# Designing a nanobody against the carbon storage regulator

The target is the carbon storage regulator from Pseudomonas.

Target sequence: MMILLDPGSGLAVNPQDISTMRIDQVQSYEGVVLLLQIRMRTGEQLTISGHRDRPVSLLHKQLLEAK

Starting nanobody, numbered sequentially along the chain: EVQLLESGGGEVQPGGSLRLSCAASGFTFSSFDMSWYRQAPGKQREWVSTIDTSGRIRYAESVKGRFTISRDNAKNTLYLQMSSLRAEDTAVYYCAAKREFLGFGRDEPGWSLYYWGQGTLVTVKP

A model of the two together, with the target as the first chain:
């Protein structure tokens, strides 16, 4: 079952193809930004940031629950 | 396949200059905010500079006046001209592409996607 990550591009991910996930921090001009790092079983890596109304912790939970 | 390929790193004397390039493919380059980040050994990756889709530019305070970011949308290439280099600029420099967020005019905007390059090492030596 695919999860839509980006409506603008149509990017979607099958949670069954995820190898690892973690949340990292980076320092940005607006402060600390949280990034969800997703490694696919193919080795491809996706990095996702949230915005005010959609934090990456929400996406992280959705992907864990869909497995 | 999305690729970001950095080049131009190397060793340089204090006060020297380097120009980094990042060749992009596999996405619509002009639709992405482009950034440089850097990571020194044992430290968190930190933001250096951004040039957005409108051409607006921001710099970290530590590099203002010394670094110049630019993009060439026709060549799908991001650049960082670094001058007056100091020992603390030693790091692996990463190109990053962030898709500007597009809501569908609904109440469920999507998440933003980052793509990262593999990095190019800059070493400032005495």
């Amino acid at each position: 079952m695919m999860i839509l990550l980006d409506p603008g591009s149509g990017l979607a991910v099958n949670p069954q193809d995820i190898s690892t996930m973690r949340i990292d921090q980076v320092q940005s001009y607006e402060g600390v930004v949280l990034l969800l790092q997703i490694r696919m079983r193919t080795g491809e890596q996706l990095t996702i940031s949230g915005h005010r109304d959609r934090p990456v912790s929400l996406l992280h939970k959705q992907l864990l629950e869909a497995k | 396949e999305v690729q970001l390929l950095e080049s131009g790193g190397g060793e340089v004397q204090p006060g020297g200059s380097l120009r980094l390039s990042c060749a992009a493919s596999g996405f619509t380059f002009s639709s992405f905010d482009m950034s440089w980040y850097r990571q020194a050994p044992g430290k968190q990756r930190e933001w250096v500079s951004t040039i957005d889709t409108s051409g607006r530019i921001r710099y970290a305070e530590s590099v203002k006046g010394r670094f110049t970011i630019s993009r060439d949308n026709a060549k799908n290439t991001l650049y960082l001209q670094m001058s007056s280099l100091r020992a603390e600029d030693t790091a692996v420099y990463y190109c990053a592409a962030k898709r500007e967020f597009l809501g569908f005019g609904r109440d469920e905007p999507g998440w933003s996607l980052y793509y990262w390059g593999q990095g190019t090492l800059v070493t400032v030596k005495p």

Every structure and effect on binding described here comes from computation, with nothing measured by experiment.

## The CDR3 loop

Problem 1. What does F101L, in the binder's CDR3, do to the starting design?

Solution. The ranking is essentially unchanged. F101 has no consistent contact with the target, and although leucine rests against target D6, that brings no evident advantage. The starting design remains the parent, the best design so far, on which the next step builds.

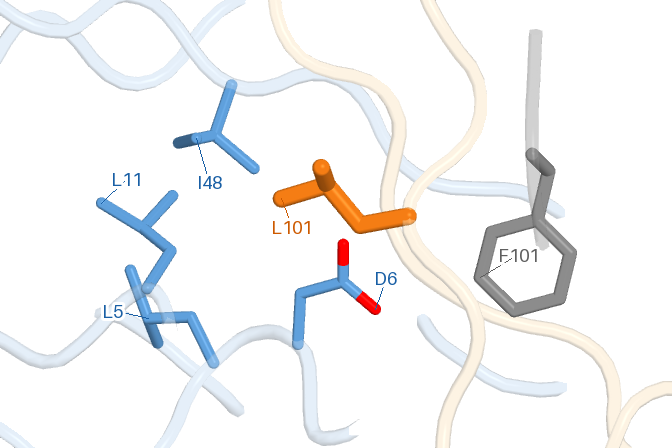
F101L near target L5, D6, L11 and I48, with the old binder laid onto the new pose; the old side chain is gray, the new one orange and target residues blue. Here and below, any dashes link polar atoms that lie close in one sampled model; some don't hold up in repeat predictions, and the text doesn't count them.

Problem 2. How does the binder fare with K98R, L102G and S112I together in CDR3?

Solution. It ranks far higher and becomes the parent. I112 keeps serine's backbone hydrogen bond to target S49 and adds packing against S49 and H51. R98 loses lysine's faint touch on target S49, while G102 grazes target D6 and P7 where leucine grazed G8. Elsewhere, binder Q44, F101 and E108 gain contact with target V26, L5 and R54, respectively. Isoleucine's added surface plausibly helps, but this step alone cannot divide the credit.

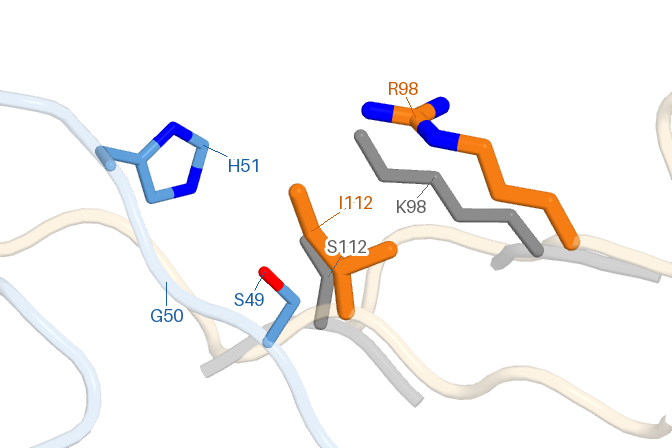
S112I and K98R, with target S49, G50 and H51.

Problem 3. What follows from P109L in CDR3?

Solution. The variant underperforms the parent in silico and is dropped. P109 lies against target H51 and makes a backbone hydrogen bond to R54, whereas leucine only brushes P7 and R54. Binder E108 also loses its packing and salt bridge with target R54. Proline's rigid ring may hold this stretch in a shape that serves its neighbor too.

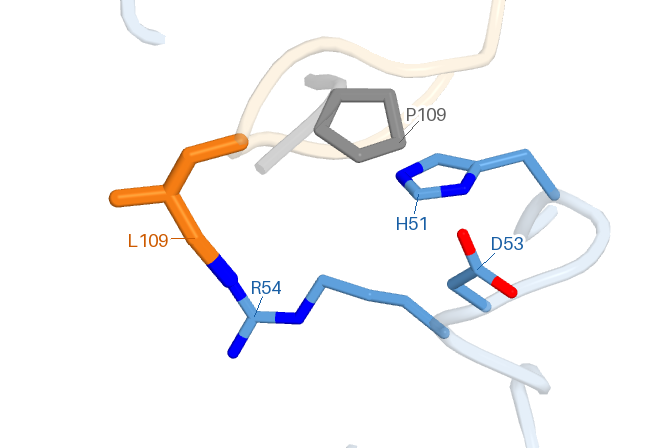
P109L beside target H51, D53 and R54.

Problem 4. R99K exchanges one positive CDR3 side chain for another. What is the effect?

Solution. By the model, this design is more likely to bind, and it becomes the parent. R99 forms a salt bridge with target D6, while K99 has no lasting target contact. The contacts do not explain the gain, but they show that a modelled salt bridge is not always worth preserving.

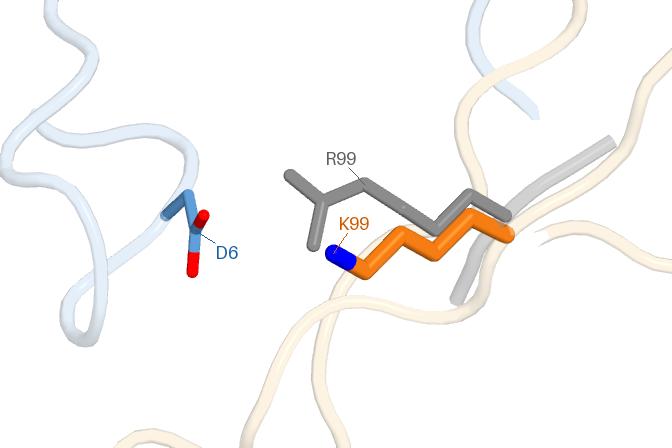
R99K with target D6.

Problem 5. What happens when I57T in CDR2 joins E100P and I112S in CDR3?

Solution. The combination ranks far lower and is discarded. The model cannot place it reliably, so only the old contacts offer clues. Binder I57 has no regular partner, E100 touches and hydrogen-bonds to target H51, and I112 covers target S49 and H51. Disturbing the surroundings of H51 is a plausible cause, though no single edit can be blamed.

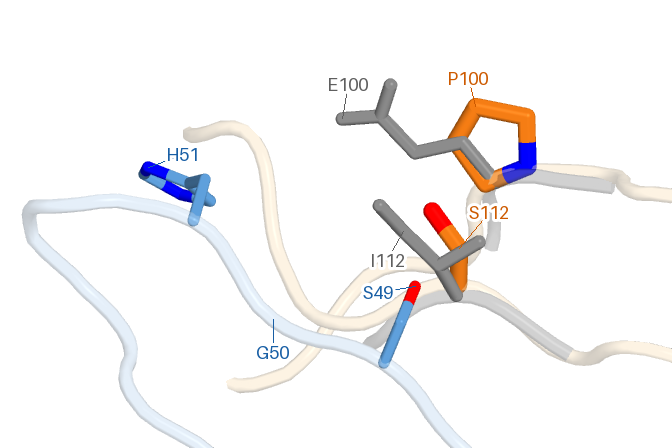
I112S and E100P, with target S49, G50 and H51.

Problem 6. How does I112M, which puts an unbranched side chain into CDR3, compare with the parent?

Solution. It underperforms by a wide margin in silico, so I112 stays. Methionine preserves the backbone bond and packing with target S49 but loses H51. Binder G110 also loses its backbone bond to H51, and binder F104 and W111 lose contact with target R54 and L5, respectively. A flexible side chain may brace the loop less well than isoleucine.

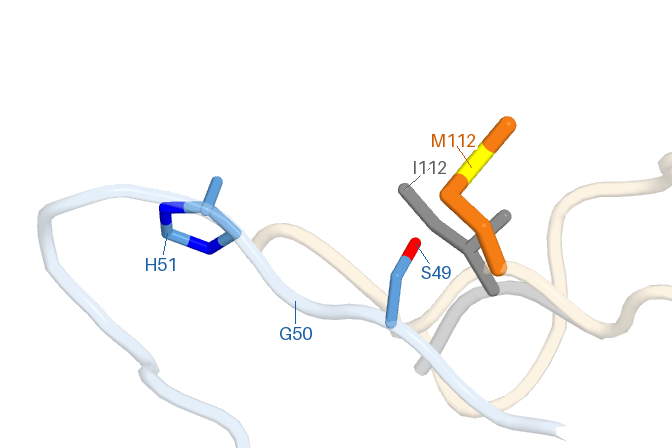
I112M beside target S49, G50 and H51.

Problem 7. What does exchanging CDR3 rings with F101H do?

Solution. The model makes this binder far less likely to bind, and F101 is retained. In the current parent, F101 nestles against target L5, D6 and L11; with histidine, no dependable pose emerges. A smaller, polar ring probably suits those leucines poorly. The neutral edit in step 1 differs in keeping the position hydrophobic, and in coming before F101 has these contacts.

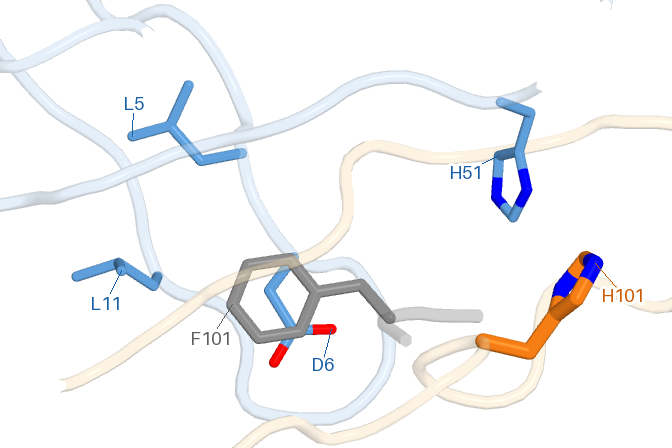
F101H with target L5, D6, L11 and H51.

## Around the target strand from T47 to G50

Problem 8. What is the result of R58L in CDR2 combined with I112Y and Y114T in CDR3?

Solution. The design ranks far below the parent, and none of the edits is kept. L58 touches target Y29 as arginine does. The backbone bonds to target S49 and T47 survive, but Y112 packs only against H51, and T114 keeps T47 while losing tyrosine's reach to L35 and S49. Binder W111 gains hydrogen bonds to the target backbone, while F104 loses target L4 and L5. Thinner side-chain coverage may outweigh the new bonds.

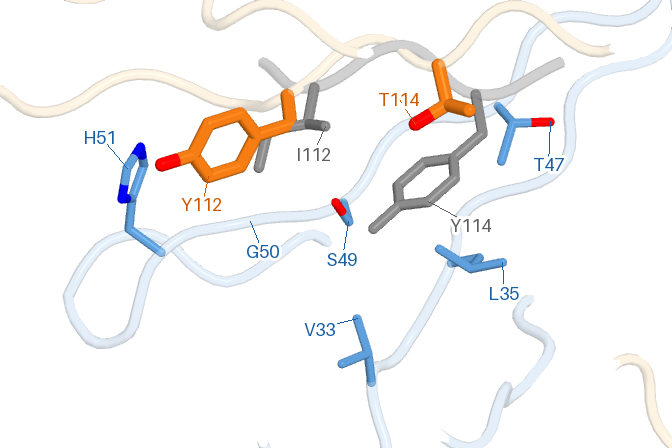
I112Y and Y114T, with target V33, L35, T47, S49, G50 and H51.

Problem 9. How does the binder respond to G110P in CDR3?

Solution. It is far less likely to bind, by the model, so glycine stays. G110 makes a backbone hydrogen bond to target H51, while the proline variant has no trustworthy placement. Proline restricts backbone angles and lacks an amide hydrogen, and either property could disrupt the loop here.

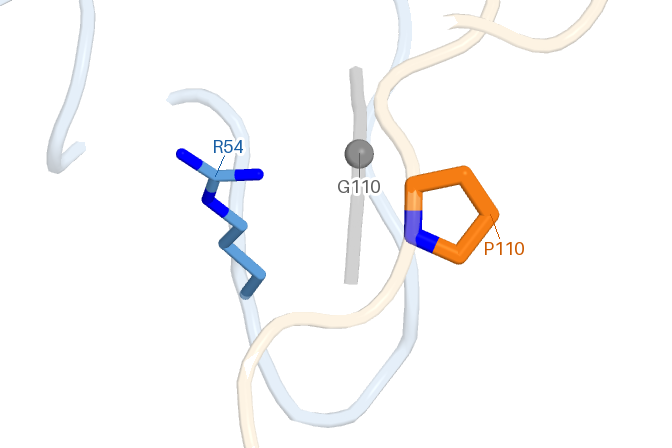
G110P near target R54.

Problem 10. What does the CDR3 edit I112Y do by itself?

Solution. Tyrosine ranks far lower and is rejected. It retains the backbone bond to target S49 and contact with H51, but no longer packs against S49. Binder F104 loses target L4, L5 and R54, suggesting that the bulky ring displaces other parts of the loop. New polar contacts from binder R98 to target Y29 and E30 do not compensate. Since I112Y alone causes a large drop, step 8 says little about R58L or Y114T.

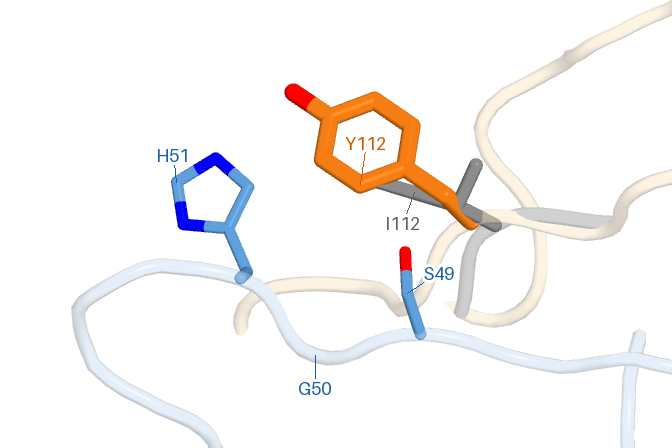
I112Y with target S49, G50 and H51.

Problem 11. What if I112S alone restores the starting residue at this CDR3 position?

Solution. In silico, the reversion greatly underperforms the parent, which stands. Serine keeps the backbone bond to target S49 but gives up the packing against S49 and H51. Binder E100 loses its hold on H51, and P109 its bond to target R54. This isolates the value of isoleucine in the current parent and suggests that S112I contributes to the gain in step 2.

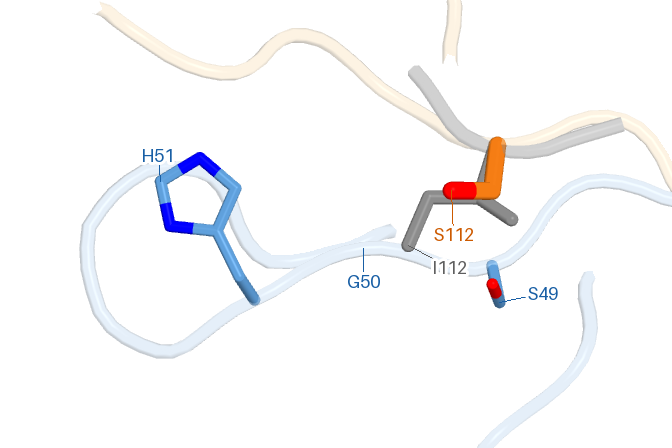
I112S beside target S49, G50 and H51.

Problem 12. Where does the CDR3 edit I112T rank?

Solution. It ranks lower and is not kept, though the drop is smaller than with serine. Threonine likewise retains only the backbone bond to target S49, and binder E100 again loses target H51. Like isoleucine, threonine branches at its beta carbon, which favors an extended backbone. That may soften the loss, even though it offers less nonpolar surface.

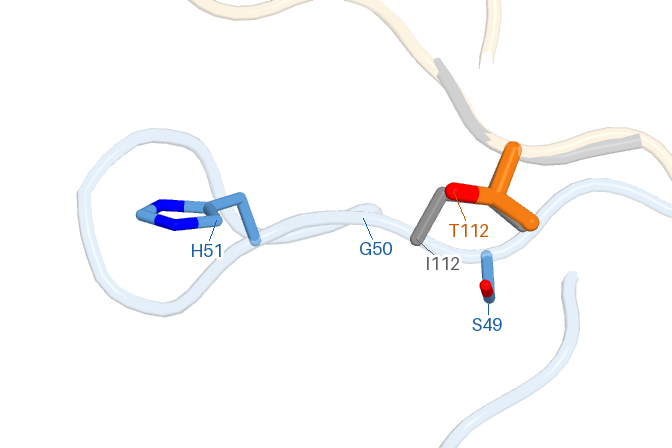
I112T with target S49, G50 and H51.

Problem 13. I112L replaces this CDR3 residue with its isomer. What happens?

Solution. Binding becomes far less likely, by the model, and I112 remains. Leucine makes the same backbone bond and touches the same target residues, S49 and H51, so its own contacts do not explain the drop. However, binder F104 loses target L4 and L5, and G110 loses its bond to H51. Taken together, the variants suggest that position 112 needs both beta branching and hydrophobic bulk.

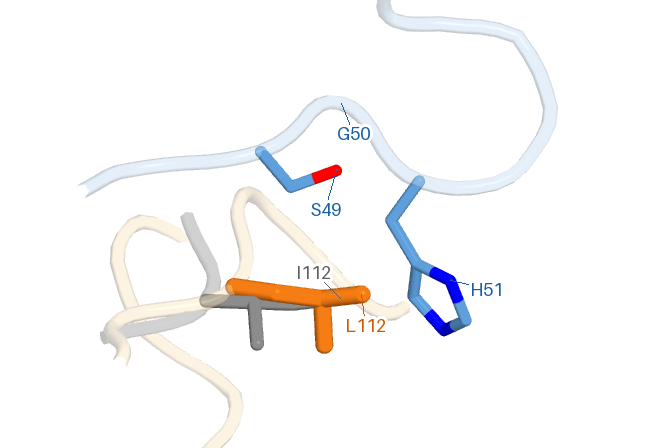
I112L beside target S49, G50 and H51.

## CDR3 and the target loops around P7 and R54

Problem 14. What comes of adding a side chain to CDR3 with G102V?

Solution. The variant ranks far lower, so G102 is kept. Glycine skims target D6 and P7, and valine skims these and G8, while binder P109 loses packing against target R54. Such small changes hardly account for the outcome. The loop may need a backbone shape that glycine adopts more easily.

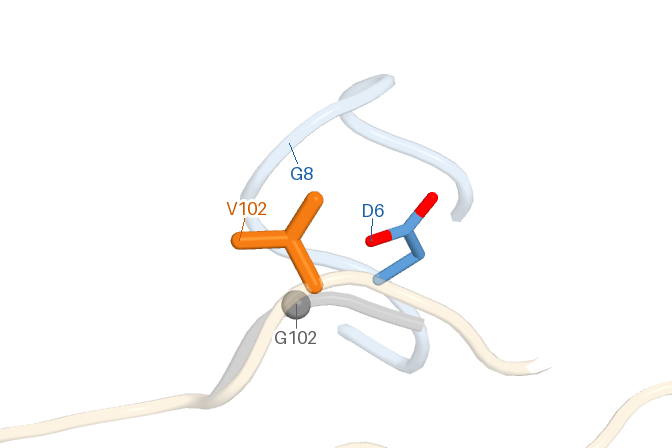
G102V near target D6 and G8.

Problem 15. How does E100Y, from acidic to aromatic in CDR3, affect the design?

Solution. It underperforms heavily in silico and is set aside. E100 lies against target H51 and hydrogen-bonds to it, whereas tyrosine makes only glancing contact. Binder W116 also loses target V26. Glutamate's flexible chain and carboxylate probably meet the histidine in a way that a rigid ring cannot.

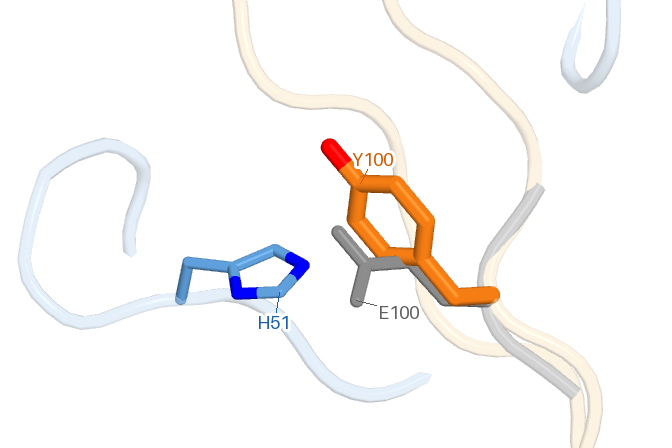
E100Y with target H51.

Problem 16. And W111E, from aromatic to acidic in CDR3?

Solution. This design is far less likely to bind, by the model, and the parent is unchanged. W111 sits among target L5, I48, G50, R54, P55, V56 and L59, a largely hydrophobic pocket. The glutamate variant yields no reliable complex. It would presumably leave much of the pocket empty and put a charge among nonpolar side chains.

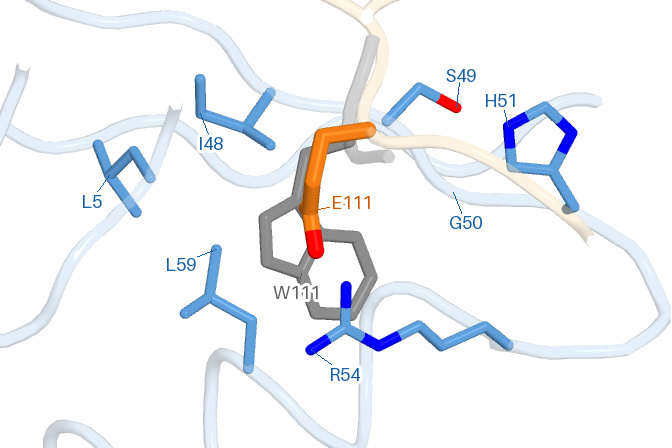
W111E, with the variant laid onto the earlier design's pose, among target L5, I48, S49, G50, H51, R54 and L59.

Problem 17. F104Y adds a hydroxyl to a CDR3 ring. How does it fare?

Solution. The edit ranks lower and is not carried forward. F104 contacts target L4, L5, P7 and R54, but tyrosine keeps only P7. The hydroxyl may be hard to accommodate against this mostly nonpolar patch, shifting the ring away.

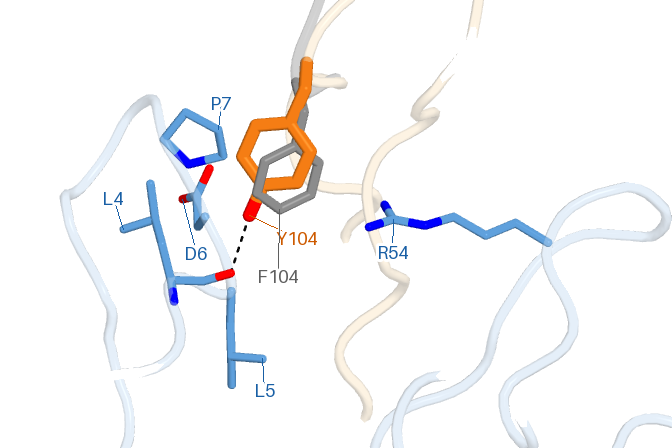
F104Y beside target L4, L5, D6, P7 and R54.

Problem 18. What comes of removing a CDR3 side chain with D107G?

Solution. The variant outperforms the parent in silico and takes its place. Neither aspartate nor glycine has a persistent target contact, so direct interactions offer no explanation. Glycine may let the loop turn more comfortably, or removing the charge may help.

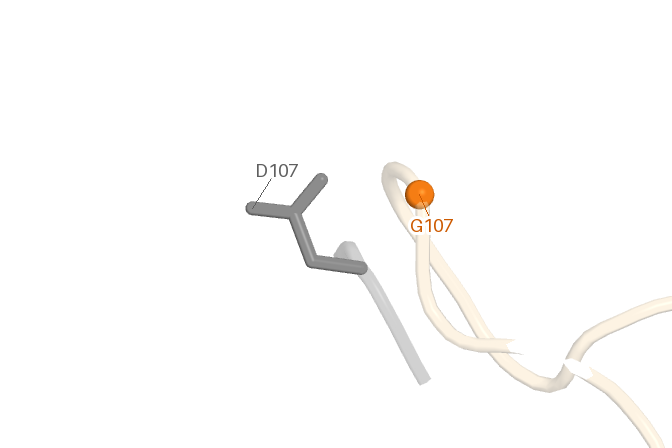
D107G, with no target residue close enough to be drawn.

Problem 19. What is the effect of F104I in CDR3?

Solution. It ranks far lower, and F104 stays. In this parent, phenylalanine rests against target L4, P7 and R54, while isoleucine finds no stable partner. Binder E108 also loses its packing and salt bridge with R54, and new contacts from framework Q44 to target Q25 and Q27 do not make up for the changes. Alongside step 17, this suggests that the site prefers a ring without a polar tip.

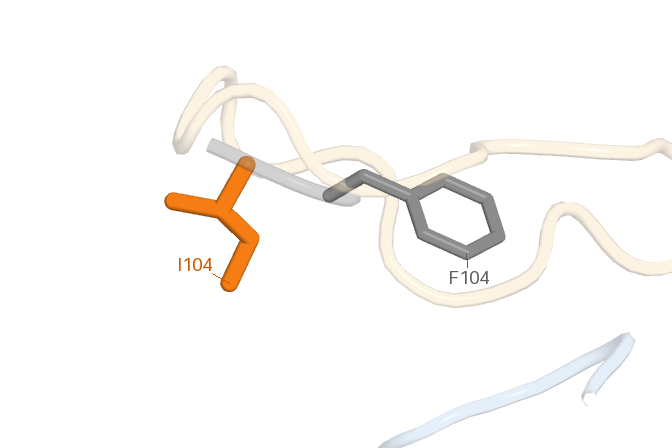
F104I, with the old binder laid onto the new pose and no target residue close enough to be drawn.

## The whole interface

The best design overall comes from step 18 and carries K98R, R99K, L102G, D107G and S112I. It ranks far higher than the starting nanobody, and its interface is predicted with moderate confidence.

Final sequence: EVQLLESGGGEVQPGGSLRLSCAASGFTFSSFDMSWYRQAPGKQREWVSTIDTSGRIRYAESVKGRFTISRDNAKNTLYLQMSSLRAEDTAVYYCAARKEFGGFGRGEPGWILYYWGQGTLVTVKP

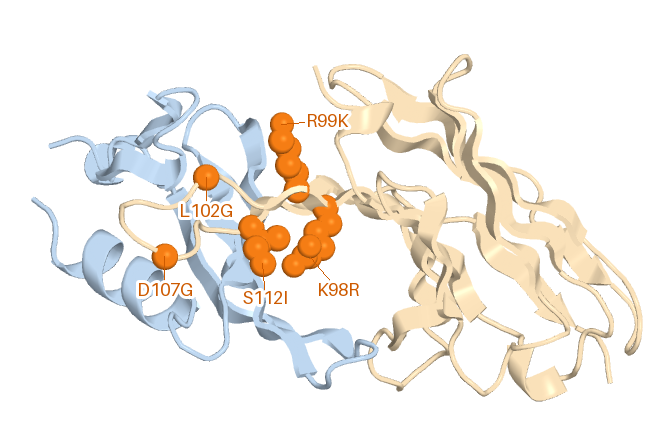
The final complex, with the target pale blue, the binder pale orange and the side chains that differ from the start as orange spheres.

The predictions favor a CDR3 that pairs with the target's strand, through backbone bonds from binder I112 to target S49 and from binder Y114 to target T47. At 112, hydrophobic, beta-branched isoleucine beats every alternative tried. Three binder rings cover largely nonpolar target surfaces: W111 in the pocket around I48 and L59, F101 against L5 and L11, and F104 against L4 and P7.

Around target H51 and R54, the model prefers the binder's hydrogen-bonding E100, rigid P109 and small G110, with E108 supplying a salt bridge. It also favors glycine at 102 and 107 and lysine at 99, despite little or no target contact. Outside CDR3, binder Y37, Q44, R45, W47, R58 and W116 cover target V26 to Y29, though no step tests them individually.

The predictions argue against polar replacements for the three rings, isoleucine at 104, tyrosine at 100, valine at 102, leucine at 109 and proline at 110. They favor judging each edit by the whole loop, since a side chain can keep its own contacts while its neighbors lose theirs.